Q: What is the target, and where does the binder sit?

A: It is a VOC domain-containing protein from ecological metagenomes, possibly one domain of a larger chain. The binder, a nanobody, is modelled against the end of a helix and the loop that follows. All structures and binding effects here are computed rather than measured.

Q: Here is the target sequence: MTDKKFPELQGLHHFAWKCRDCEETIDFYEGILELPMVHEIRKDYVPSTGQYAPYRHIFFQMKDGSYIAFFELGDNLGIKTDTDDWIVHFAFKANNREELLKAKARLEINGIEVIGPTRHDNFIESIYFFDPNGLRLEITYVIK

And here is the starting nanobody: EVQLVESGGGLVQAGGSLRLSCVASGIDISNDGLAWYRQPPGNERDWVATIRDGKTYYADSVKGRFTVSRDNAKNTLYLQMNSLEPEDTATYYCWDFDNDIWGQGTLVTVSS

Predicted complex (target, then binder):
């Protein structure tokens, strides 16, 4: 056995963030973005540490079967990172420019300020906005 | 024939006010989600304001200056525009996004 390669990762399973309120987050991701909330976990203890910290953990499923997921910790606090907001973001994939513009209009009619479309070289074109927790979101398509 | 028709555009000096109207015929817009968009000369169409389910929303660039409202008895959507700036110069469109119907637009020109 001479193969020392890292195993071929099959893709993103899920991305996990923090939300200040699950119902508000459900209204945004399921209500506006139309990502179905397909799973919820409620625990009193963190499985990896054994620490007593009651939480809800909710999962929204994307077309490819991957998830964006959120923890609600009961502290009524959203996302906090130690870097600038324009650096840290999560990007969803759209099929083409027509879908990107439909997403932009859907967000705007729900009162969400949207930046873009912005073209990044000849690679992608994107729109940017924030979720209710302060997470910067991107929707992008690959320019063909 | 189903139509949305905007009116009330024109030339106004900076700091002035205008009221735009969007009158619907052939449909009842009383319970519809409605929006104002604008297209500045040589630019893409930008969102301005939304009215839906008794709530109003505004783009950051117009908050505090513009007010969207409706009069269901007249089947009409309004946009009150105060403290106009040259950057507000655009063709203004109304959109019934529940029925996907656009008006033809009314031109607003704000001179310095």

What touches what?

A: Numbering runs sequentially along each chain, with no antibody scheme. Binder T50, W95 and F97 gather around target I109. Binder Y37 hydrogen-bonds to target E108, and binder R52 to target N110. Binder W47 and Y57 cover target G111, while binder D60 lies against target E113.

Q: The first trial makes R52→W and Y57→R in CDR2. How does it fare?

A: It scores far below the start. Binder R52 had its hydrogen bond to target N110, and Y57 rested on target N110 and G111. The model cannot place the variant reliably, so its new contacts are unknown. The start remains the current lead.

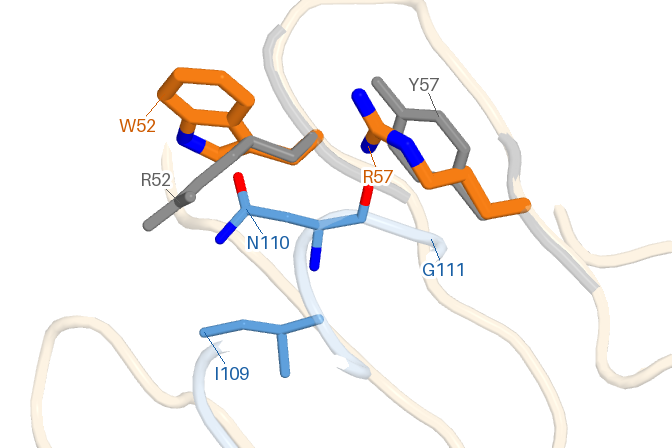
R52→W and Y57→R on the earlier pose, with old side chains gray, new ones orange, and target I109, N110 and G111 blue. These views use one predicted model apiece and draw its polar contacts as dashes; some don't hold up in repeat predictions, and the text doesn't count them.

Q: What about L34→A in CDR1 with A59→R in CDR2?

A: This pair is predicted to improve binding and becomes the current lead. Binder A59 only grazed target E113, whereas the long, positive arginine lies against it and forms a salt bridge. A34 brushes target I109, where leucine had no steady contact. Binder W47 gains a hydrogen bond to the target's E108 backbone, while binder E44 loses a salt bridge to target R97. The new charge pair plausibly helps, though neither replacement is tested alone.

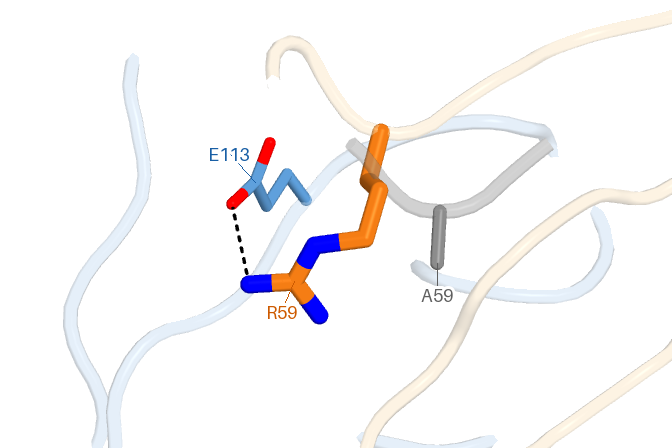
A59→R beside target E113.

Q: And Y57→F with Y97 taking the place of phenylalanine in CDR3, F97→Y?

A: The calculation favors them, and both carry forward. Without its hydroxyl, binder residue 57 touches target N110 as well as G111, though the N110 contact comes and goes in later models. Binder Y97 stays on target I109 but leaves target R106. These small shifts do not clearly explain the gain.

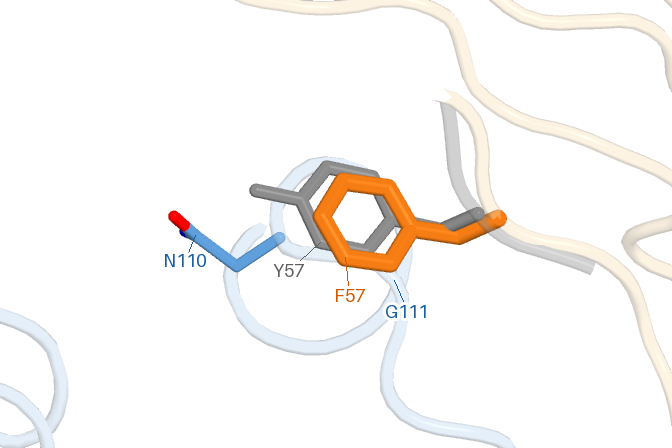
Y57→F beside target N110 and G111.

Q: What happens with G33→S in CDR1 and R52→K?

A: The design scores above the current lead and takes its place. Serine rests against target I109, which glycine hardly reached. Lysine touches target N110 but gives up arginine's hydrogen bond there and its contact with I109. Filling a small gap at binder position 33 may outweigh those losses.

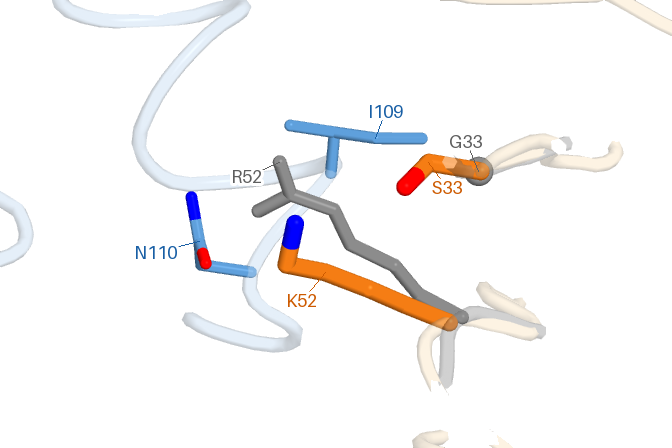
G33→S and R52→K beside target I109 and N110.

Q: How do R59→Y and Y97→H compare?

A: They make binding much less likely, by the model, and no dependable pose emerges. Binder Y97 had leaned on target I109, and a neutral tyrosine cannot reproduce the salt bridge from R59 to target E113. Either change could contribute.

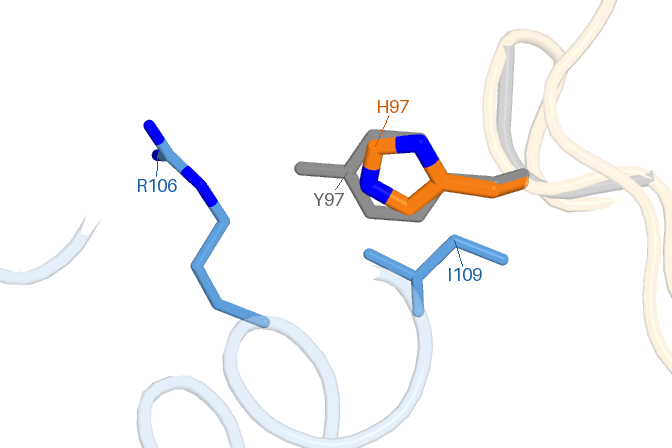
Y97→H overlaid on the earlier pose, with target R106 and I109.

Q: Suppose K52→R and F57→Y restore two starting residues?

A: The result is about level, so the current lead stays. Arginine regains the hydrogen bond to target N110, and tyrosine covers target G111 as phenylalanine does. Both positions seem to accept close relatives, which cautions against crediting the earlier gains to K52 or F57.

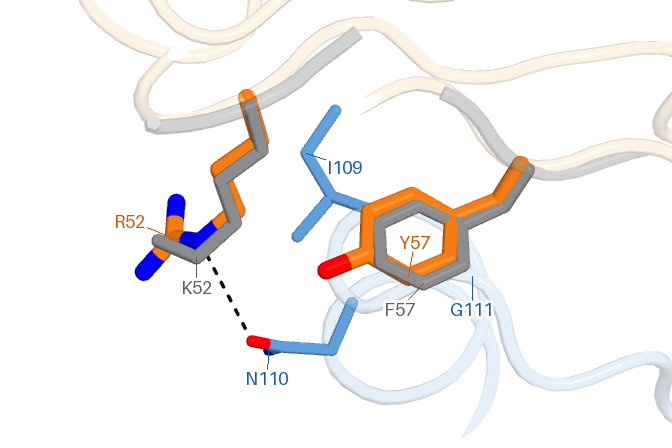
K52→R and F57→Y near target I109, N110 and G111.

Q: What does the trial with F57→L and Y97→H show?

A: It is disfavored by the calculation. Leucine keeps target G111 and adds N110, while histidine still meets target I109. The contacts alone do not explain the drop, though broader rings may cover these surfaces better.

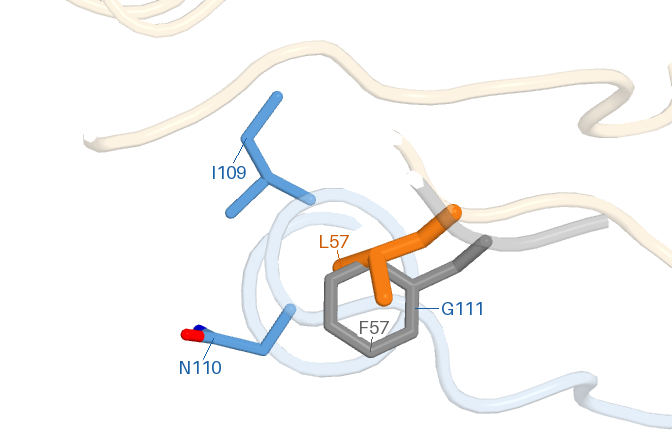
F57→L near target I109, N110 and G111.

Q: And F57→L paired with T50→D in CDR2?

A: That is predicted to impair binding severely. The variant has no trustworthy pose. In the current lead, binder F57 covers target G111, while T50 hydrogen-bonds to the target's E108 backbone and presses on I109. Aspartate lacks threonine's hydroxyl and methyl and would put a charge beside a hydrophobic side chain. Since L57 kept a pose in the previous trial, D50 is the likelier cause.

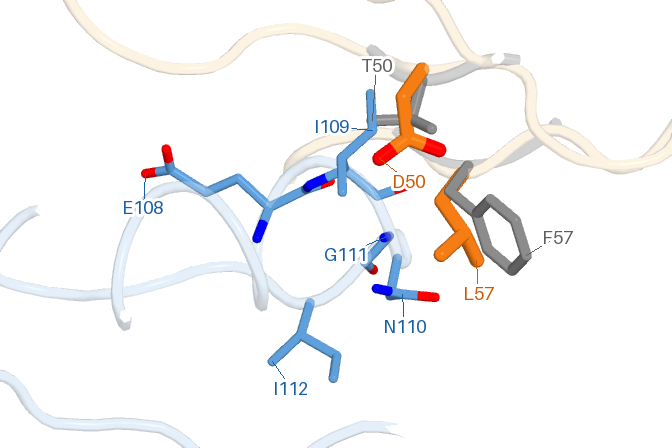
T50→D and F57→L overlaid on the earlier pose, with target E108 through I112.

Q: How about S33→D with R59→K?

A: Predicted binding is essentially unchanged, and neither is adopted. Aspartate touches target I109 as serine does, and lysine preserves the salt bridge to target E113. Either positive side chain appears to serve at binder position 59.

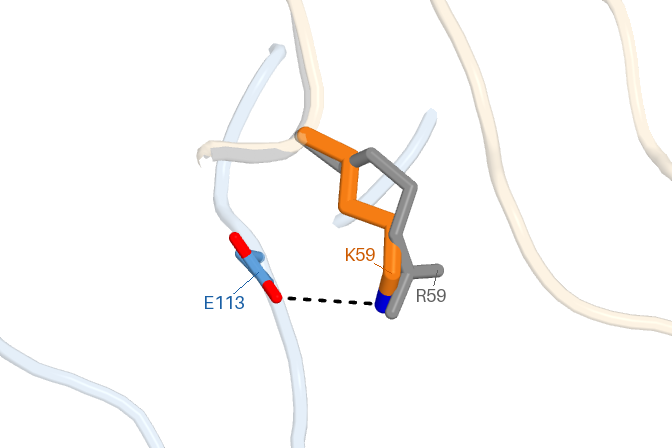
R59→K beside target E113.

Q: What do S33→Y and T50→Y do?

A: They score far below the current lead. Both small binder residues sat against target I109, with T50 also bonded to the target's E108 backbone. Two large rings may crowd that space, but there is no reliable new pose to confirm it.

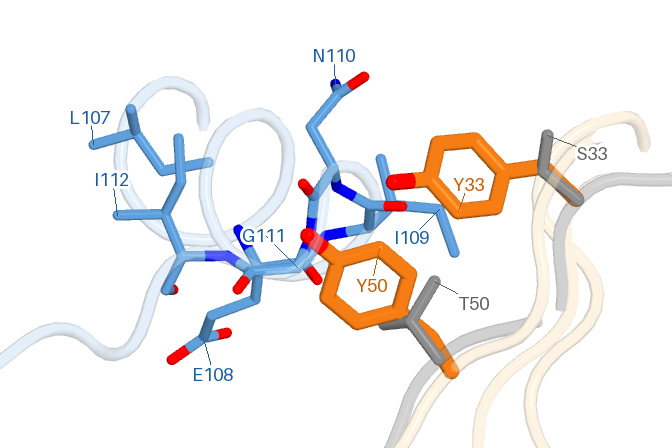
S33→Y and T50→Y overlaid on the earlier pose, with target L107 through I112.

Q: In CDR3, what comes of W95→F and Y97→D?

A: The calculation finds little difference, so the current lead holds. Binder W95 lay on target A105 and I109, while the smaller phenylalanine only skims I109. Aspartate keeps the contact with target I109 and adds a salt bridge to target R106, and binder W47 now reaches target I112. These gains may offset the lost packing.

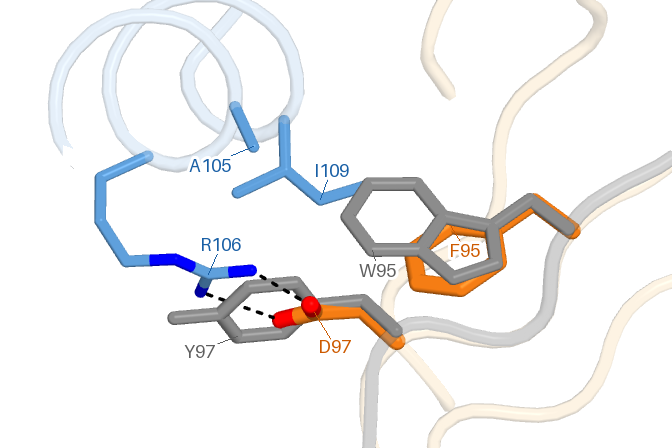
W95→F and Y97→D near target A105, R106 and I109.

Q: And K52→E with F57→G?

A: This variant is less likely to bind, by the model, and it docks differently. Binder residue 52 leaves target N110 to form a salt bridge with target R106 and touch I109. Glycine loses the ring's contact with target G111 and merely brushes E108 and I109. A new salt bridge evidently need not make a better interface.

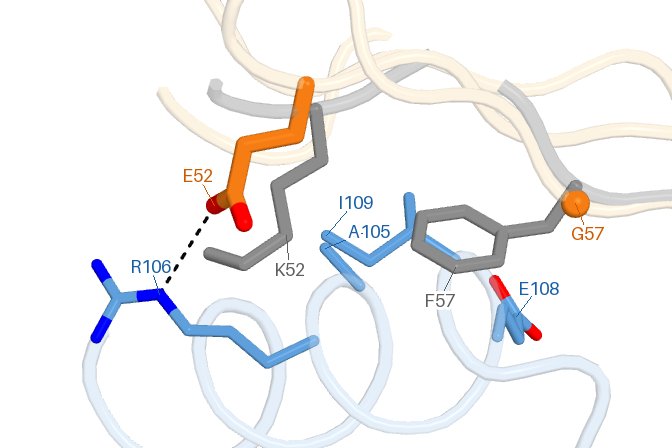
K52→E and F57→G, with the old binder overlaid on the new pose, near target A105, R106, E108 and I109.

Q: Where does A34→G with T50→W land?

A: It is strongly disfavored, and its placement is uncertain. Binder A34 scarcely touched target I109, although glycine could loosen the backbone. Tryptophan removes the T50 hydroxyl that bonded to the target's E108 backbone and is probably too bulky beside I109.

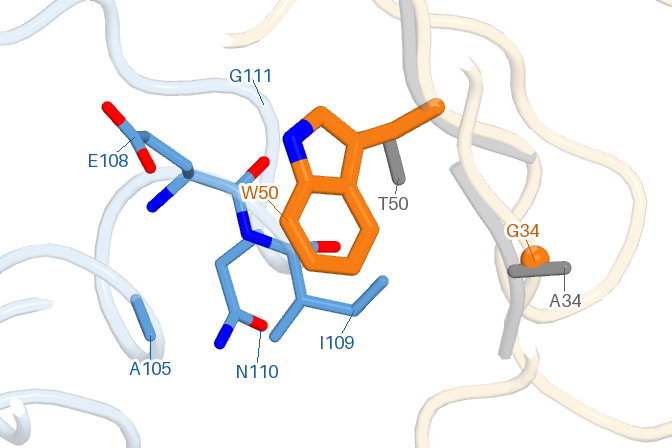
A34→G and T50→W overlaid on the earlier pose, with target A105 and E108 through G111.

Q: What of F57→L and Y97→L?

A: Predicted binding falls sharply, leaving no convincing pose. The binder's rings had covered target G111 and I109, respectively. Leucine is hydrophobic too, so shape may matter here, though the tolerated D97 variant shows that position 97 does not always need a ring.

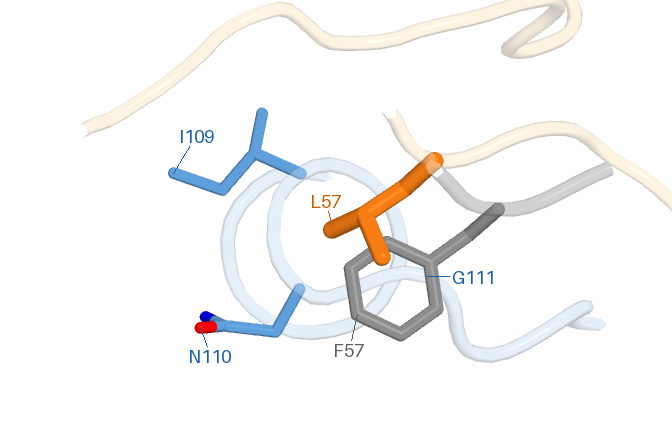
F57→L with target I109, N110 and G111.

Q: How does the model judge A35→I in CDR1 with R59→I?

A: The pair scores below the current lead. Binder I35 meets target E108 and I109, where alanine only grazed I109. I59 still touches target E113 but cannot pair with its charge. Binder D60 also loses its backbone hydrogen bond to E113, and W95 comes off target I109. Added packing by binder K52, F57 and Y97 apparently does not compensate.

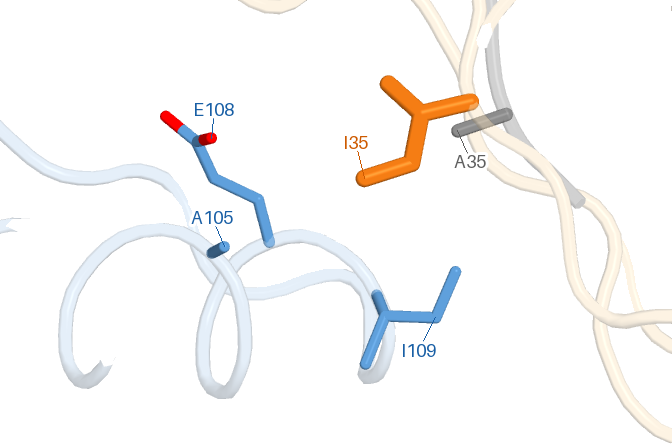
A35→I near target A105, E108 and I109.

Q: Which design is best overall?

A: The one carrying G33→S, L34→A, R52→K, Y57→F, A59→R and F97→Y. It scores far above the start, and its interface is predicted with confidence. Its sequence is: EVQLVESGGGLVQAGGSLRLSCVASGIDISNDSAAWYRQPPGNERDWVATIKDGKTFYRDSVKGRFTVSRDNAKNTLYLQMNSLEPEDTATYYCWDYDNDIWGQGTLVTVSS

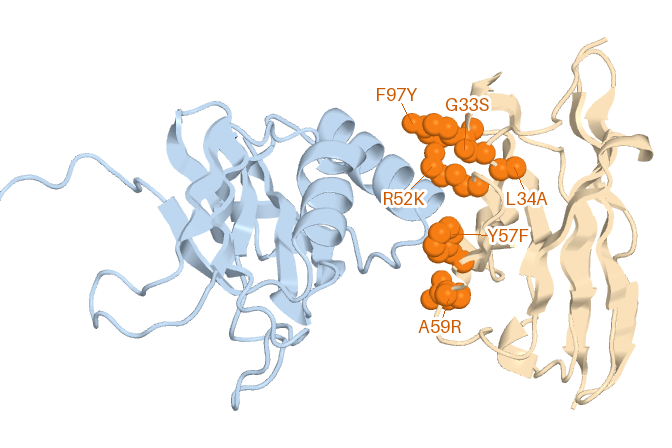
The final complex, with the target pale blue, the binder pale orange, and side chains that differ from the start as orange spheres.

Q: What does this target want from a binder?

A: The predictions favor close packing around target I109, supplied by small binder residues at 33 and 50 and by W95 and Y97. Target E108 takes hydrogen bonds from binder Y37 and, at its backbone, from W47 and T50. Along the target's loop, they favor phenylalanine or tyrosine at binder position 57 over G111, and arginine or lysine at 59 opposite E113. Either lysine or arginine suits binder position 52, beside target N110.

They disfavor designs that put bulk or negative charge at 50, remove the ring at 57, or drop the positive charge at 52 or 59. Because the replacements come in pairs, each of these single-position preferences remains an inference.